Side-chain replacements in a nanobody against a CLSI-I-like subtilisin inhibitor

The target is a CLSI-I-like subtilisin inhibitor from Malvales, possibly a single domain of it.

Target sequence: MAENQHSQPSEKQPGESTDSTPVLPRTYGSLLGSNTPPKMEWPELVGLTPAEAETKIKEDMPRVHIQVVQANSFVTMDFNQGRVRLFLDPSGKVQRLPRIG

Starting nanobody sequence: EVQLVESGGRLVRTGGSLRLSCAASGDTFSIDSVGWFRQAPGKEREVVAEIYPRYGVTWHADFVKGRFTISRDNAKNTVYLQMNSLKPEDTAVYYCAAELYDNYSGEFDHWGQGTQVTVSS

Predicted structure:
């Protein structure tokens, strides 16, 4: 007996059983979990301009709020699952690895 | 608990090279980023370079680009700062510092004791 994936079951199993008759693609079923964790970090954006970084973040998470933080500016010490902060260096490029929070 | 120890600071001539090391111990898998900072007499501390050891992603301040390179050796839990083409204005105490993965404040909260770099003309 598998916990539910996917598939299946994914593959999951089952126990044991090779019960692999797919009735419906799991990407549309009630157990639509991602096979990968949700994206929470954007390491590839370090060194980019804020405009480039915002574009790429919005492609991945269109509803996220982006807070651009200038060098040496104050921010609150809180965690917000709907926000990505872009910490800029003095030349205006992304310094820190952007992430949800 | 994370501890950081810098080493490698010494007197060098203008134009010379030097490599600083930052050895981490304790709960090192919790380290998200390591930064090199410097503070010259009478000046505020400034960030020189930063690395995210899990990704290998780096950032360097413009005033050191082309001359300094941050790097890592994850097997040794050590971060390096290779410093080339040194100038007298690079004279400072150099610190390594770490930000832990769970810290969303954006602050470096674990610091080494510092290592003195002196560049003579």

The structures are computed models, and every binding outcome is predicted from them rather than measured.

The first candidate carries E99->Q in the nanobody's CDR3 (numbering is sequential along each chain). In the starting design, our initial reference, E99 forms a salt bridge with target R96. Computed binding stays about level, and the reference stands. Q99 hydrogen-bonds to the same arginine, which probably makes up for the missing charge, while binder Y55 loses its packing against target P43.

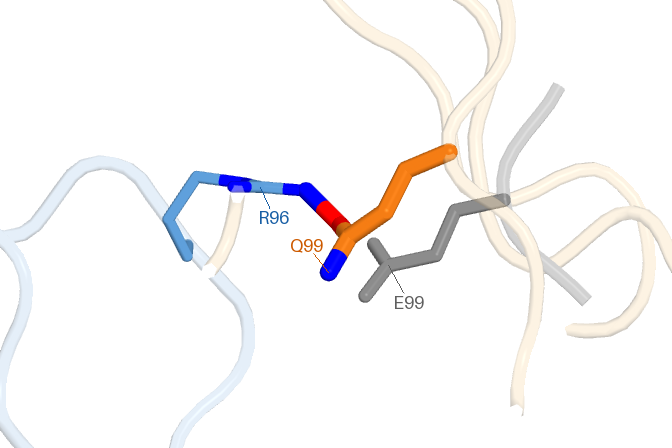
E99->Q beside target R96, with the old side chain in gray, the new one in orange and the target in blue. These views use one predicted model apiece and draw its polar contacts as dashes; a bond that most other predictions lack is treated as absent in the text.

Next is V57->W in CDR2, where the valine rests against target P43 and V46. The predicted effect is strongly negative. The model cannot place this binder reliably, so there are no new contacts to read, but an indole is probably too big for the space that valine fills.

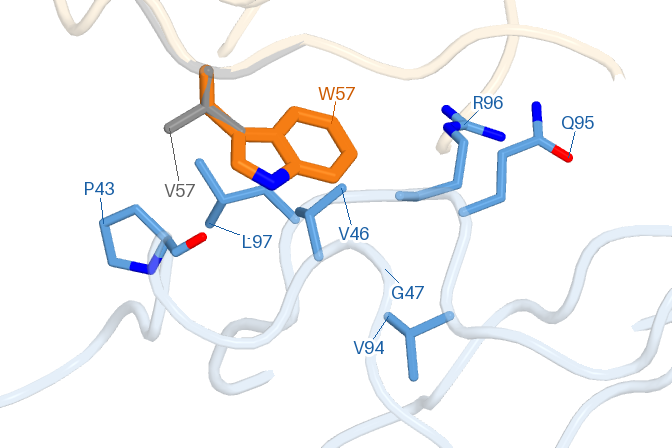
V57->W laid onto the reference pose, with target residues including P43, V46 and L97.

S105->T adds a methyl group to a CDR3 serine that lies against target M77. Predicted binding is essentially unchanged, so serine stays. Threonine meets the same methionine, suggesting that there is room for the methyl but little for it to gain.

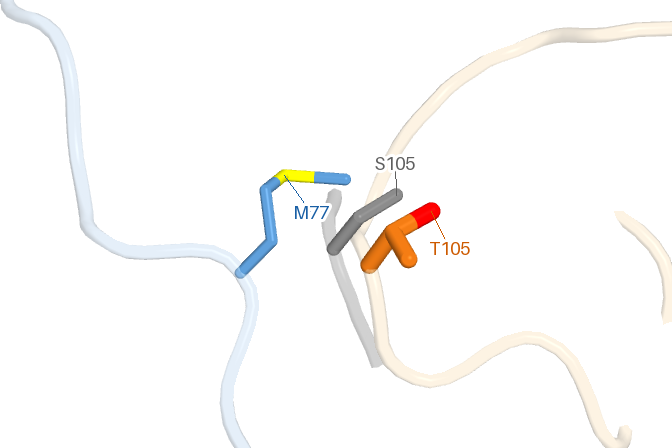
S105->T next to target M77.

Y52->E replaces a CDR2 tyrosine that packs against target R96 and L97 and hydrogen-bonds to the L97 backbone. This candidate is predicted to bind far worse, and no dependable complex emerges. An acid might seem a natural partner for R96, but glutamate lacks the ring's broad surface and cannot donate a hydrogen bond when charged. Either loss could matter.

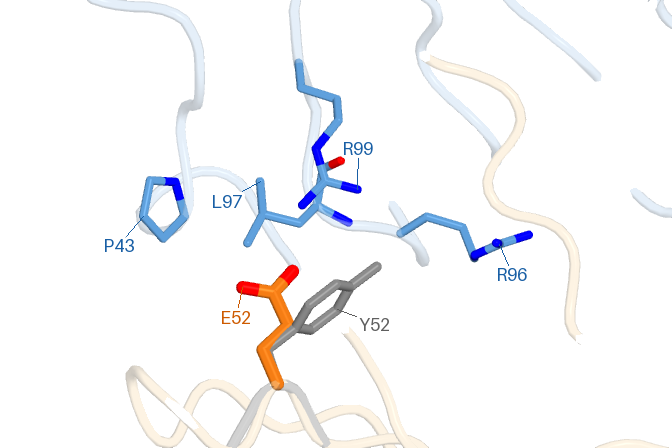
Y52->E placed on the reference pose, near target P43, R96, L97 and R99.

At the same position, Y52->M offers target R96 and L97 a flexible, nonpolar chain in place of the ring. Computed binding goes down sharply, and the binder's placement is uncertain. Hydrophobic character alone apparently cannot stand in for this tyrosine.

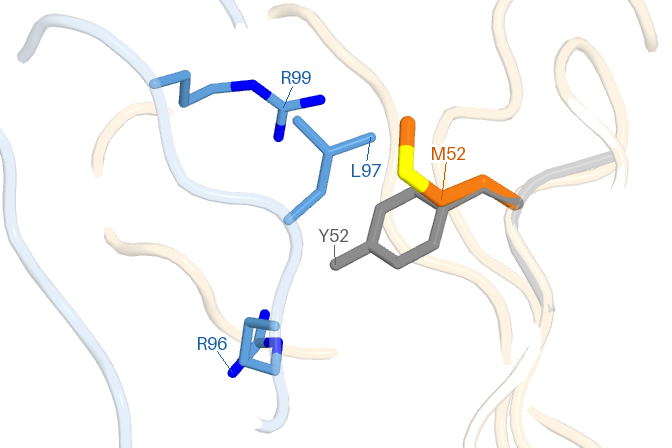
Y52->M overlaid on the reference pose, with target R96, L97 and R99.

T58->V swaps a hydroxyl for a methyl on a CDR2 residue that only grazes target V46. The predicted effect is neutral, and the reference keeps threonine. Valine makes equally slight contact, so this position probably contributes little either way.

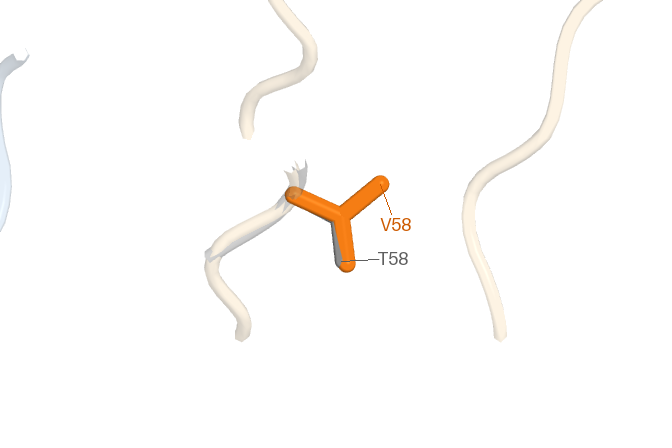
T58->V with the old binder laid onto the new pose and no target residue near enough to draw.

G106->A puts a side chain on a CDR3 glycine whose backbone hydrogen-bonds to target R96. The candidate is predicted to bind about as well as the reference and is not carried forward. The pose shifts, and A106 merely brushes R96 without that bond. The interface seems able to absorb this small change by rearranging.

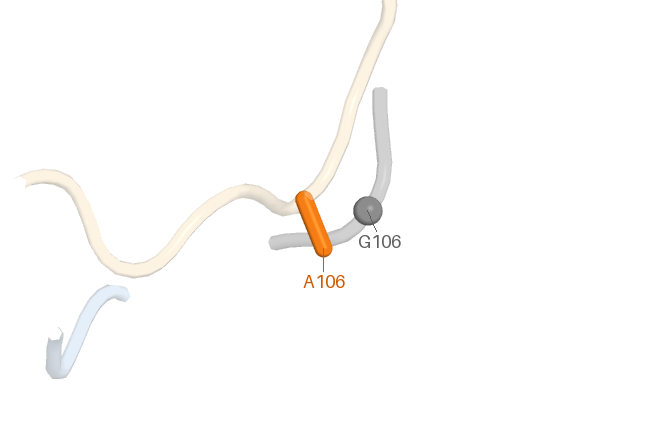
G106->A with the old binder superposed on the new pose and no target residue within drawing range.

Y52->F keeps the ring that lies against target R96 and L97 and removes only the hydroxyl. Computed binding goes down steeply, with no trustworthy pose. Glutamate, methionine and phenylalanine all lack that hydroxyl, which points to the hydrogen bond with the L97 backbone as a likely anchor.

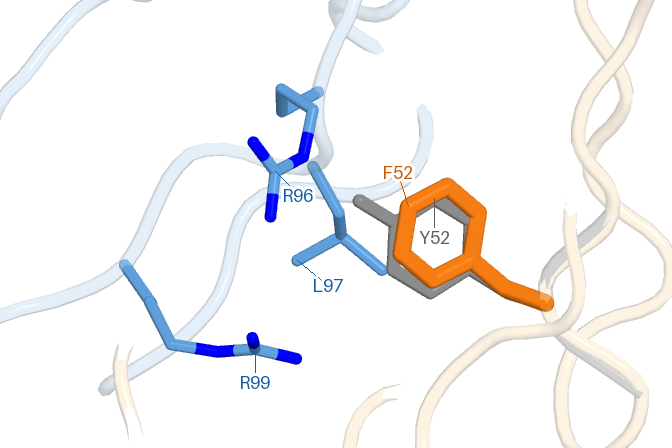
Y52->F set on the reference pose, alongside target R96, L97 and R99.

Two replacements come together in W59->H and E99->W. In CDR2, W59 hydrogen-bonds to target D89 and packs against D89 and Q95, while binder E99 pairs with target R96. The predicted effect is negative, and the model settles on no clear arrangement. Histidine offers less packing surface, and tryptophan puts bulk where a complementary charge was, but their shares of the loss cannot be separated.

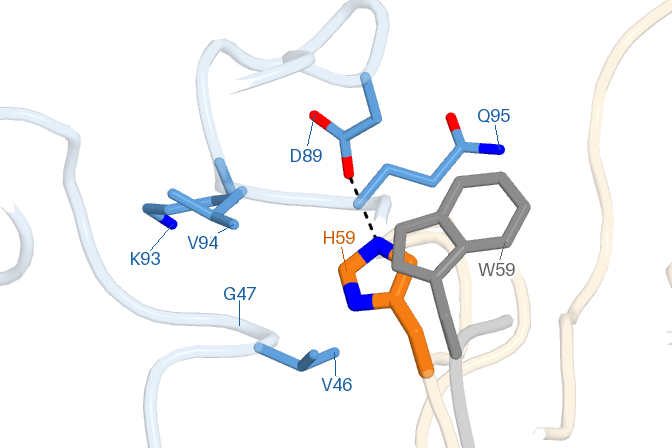
W59->H among target residues including D89, V94 and Q95.

Another candidate pairs Y52->W with Y101->F. Binder Y52 meets target R96 and L97 with its ring and hydrogen-bonds to the L97 backbone, while Y101 in CDR3 only skims target R99. It is predicted to bind much worse, and its pose cannot be assigned with confidence. An indole can donate a hydrogen bond, but from a different position on a larger ring system, so it may not reproduce the tyrosine's geometry. That fits the other replacements at 52, though a contribution from F101 cannot be excluded.

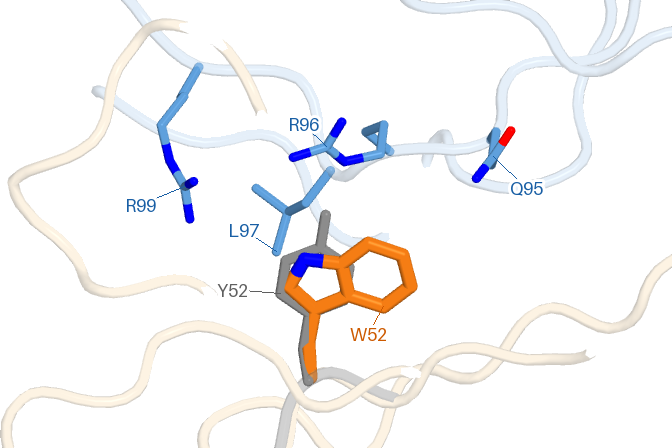
Y52->W superposed on the reference pose, with target Q95, R96, L97 and R99.

In CDR1, D32->Y replaces an aspartate that forms a salt bridge with target R99. Computed binding goes up, and this candidate becomes the reference. Y32 packs against R99, and binder E99 now makes a salt bridge to that arginine. Binder E50 also gains packing against target Q95, as does binder Y55 against target E41. The likely advantage is that R99 acquires an aromatic neighbor while still having an acidic partner.

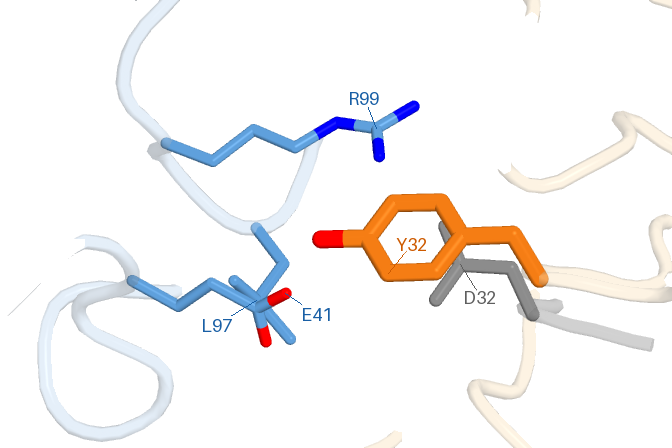
D32->Y with target E41, L97 and R99.

Y104->L and E107->N are then made together in CDR3. Y104 lies against target F79 and R99 and has a backbone hydrogen bond to target R85, whereas E107 hardly reaches target M77. The pair is predicted to bind worse than the Y32 reference and is dropped.

L104 packs against R99 and makes a backbone hydrogen bond to it, but the F79 and R85 contacts are gone, and N107 remains marginal. Binder Y101 and N103 lose their backbone bonds to R99, and binder E50 its packing against target Q95. Removing the ring may unsettle the loop, although the change at 107 could also be responsible.

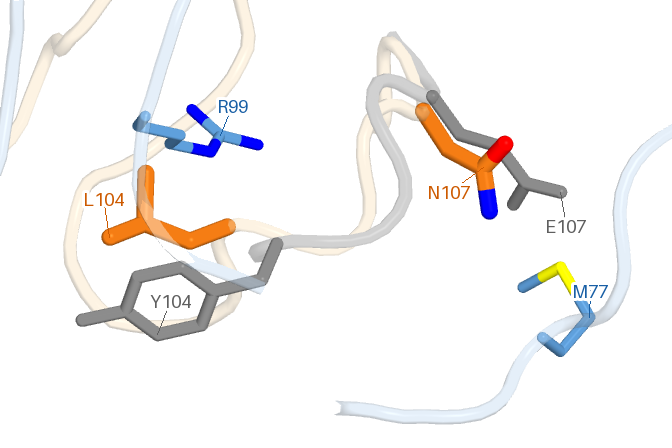
Y104->L and E107->N near target M77 and R99, with the old binder laid onto the new pose.

V57->F puts a phenyl ring where the CDR2 valine meets target P43 and V46. The predicted effect is large and negative, and no reliable complex is found. Both aromatic replacements at this position fare badly in the models, which suggests that the space beside the target's proline and valine suits a compact side chain.

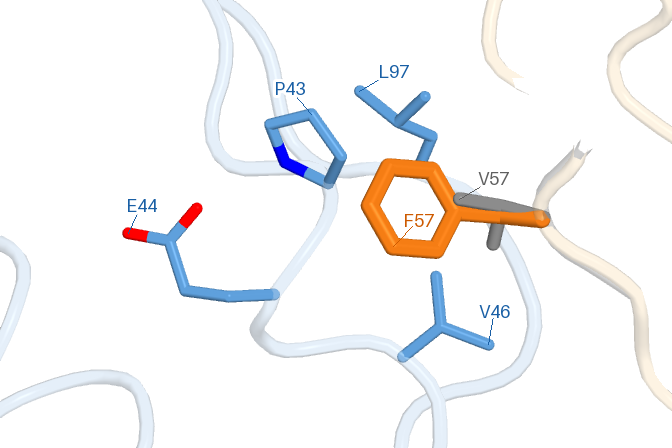
V57->F placed on the reference pose, beside target P43, E44, V46 and L97.

F108->D introduces an acid in place of a CDR3 phenylalanine that rests on target R96. Computed binding goes down, so the reference is unchanged. D108 does form a salt bridge with R96, but the ring's packing is gone, and binder Y52 loses a hydrogen bond to that arginine. With binder E50 and E99 already nearby, a third acid may add too little to repay the cost of stripping its water and crowding negative charges.

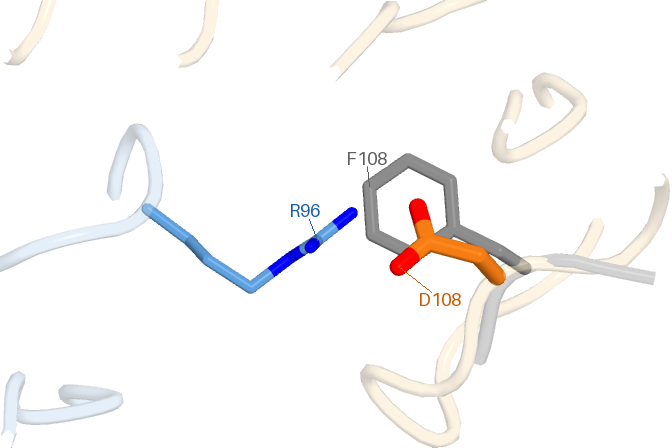
F108->D next to target R96.

E107->I makes a nonpolar residue of the CDR3 glutamate that has only glancing contact with target M77. This candidate is predicted to bind far worse, and its position on the target is unresolved. The direct contacts do not explain so large a loss. The glutamate may support the loop's shape or complement this arginine-rich surface from a distance, and either role would fit the earlier decline when E107->N accompanied Y104->L.

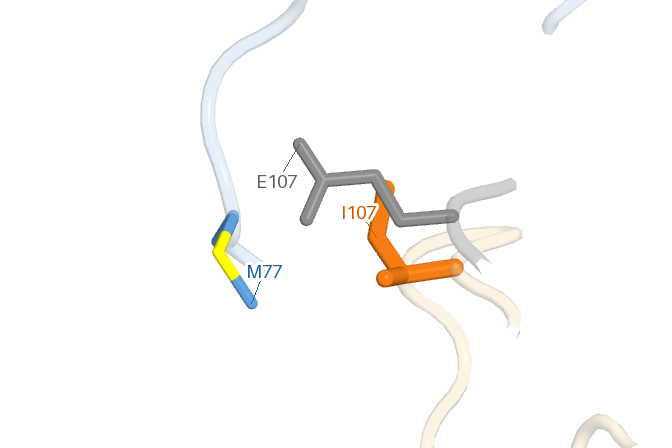
E107->I beside target M77.

S33->V in CDR1 and F108->Y in CDR3 both alter neighbors of target R96, with the serine hydrogen-bonding to it and the phenylalanine packing against it. The predicted effect is positive, and both replacements join Y32 in the new reference. V33 and Y108 each make only slight contact with R96, and binder E50 loses packing against target Q95 and R96, so the contacts do not account for the gain. The loops may be better supported internally, but neither replacement can be credited alone.

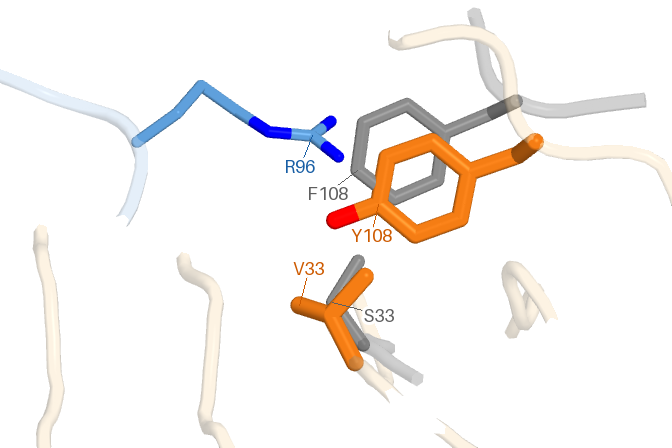
S33->V and F108->Y around target R96.

Y32->R returns to the CDR1 position where tyrosine now packs against target R99 and hydrogen-bonds to the backbone of target L97. Computed binding goes up, and the candidate takes over as the reference. R32 keeps both interactions and adds a salt bridge to target E41, while binder E50 regains its packing against target Q95. The new positive charge sits close to target R96 and R99, but the bridge probably outweighs the repulsion, helped by the binder acids that pair with those arginines.

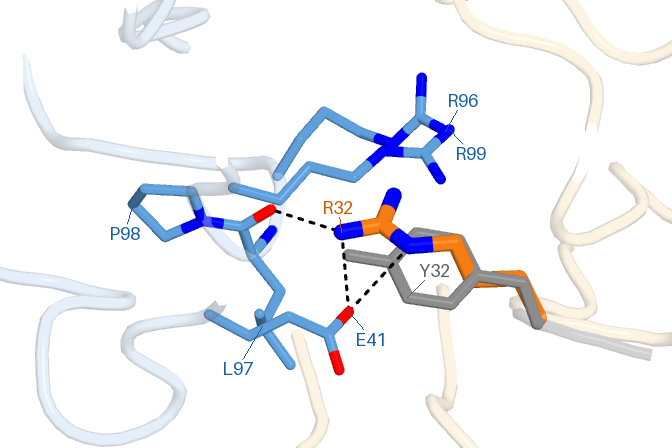
Y32->R among target E41, R96, L97, P98 and R99.

This candidate is the best of the series and is predicted to bind far better than the starting design. It differs from the start by D32->R, reached by way of tyrosine, together with S33->V and F108->Y.

Final nanobody sequence: EVQLVESGGRLVRTGGSLRLSCAASGDTFSIRVVGWFRQAPGKEREVVAEIYPRYGVTWHADFVKGRFTISRDNAKNTVYLQMNSLKPEDTAVYYCAAELYDNYSGEYDHWGQGTQVTVSS

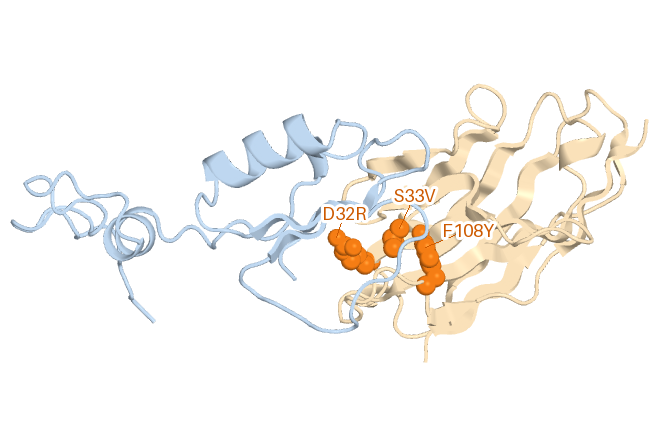
The whole final complex, with the target in pale blue, the binder in pale orange and the side chains that differ from the start as orange spheres.

The predictions favor a binder built around the target loop from Q95 to R99. Binder Y52 appears central, laying its ring against target R96 and L97 and hydrogen-bonding to both, and no candidate without it holds up, even with phenylalanine there. Acids at binder 50 and 99 complement the target's arginines, although glutamine at 99 is tolerated in the starting design. Position 32 does best with a long side chain that can pack on target R99 and reach both the L97 backbone and E41, with arginine preferred to tyrosine and tyrosine to aspartate. V33 and Y108 are favored as a pair.

Around that core, the favored design has a compact valine at 57 against target V46, Y55 against target E41, P43 and L97, and W59 against target D89 and Q95. In CDR3, Y104 covers target F79 and R99 while the loop's backbone hydrogen-bonds to R96 and R99. The case for these three aromatics is less direct, since Y55 is never varied and W59 and Y104 change only alongside other residues. Conservative replacements at binder 58, 105 and 106 make little predicted difference. The models argue against aromatic bulk at 57, losing the tyrosine at 52, adding an acid at 108 and giving up E107, however peripheral that glutamate looks.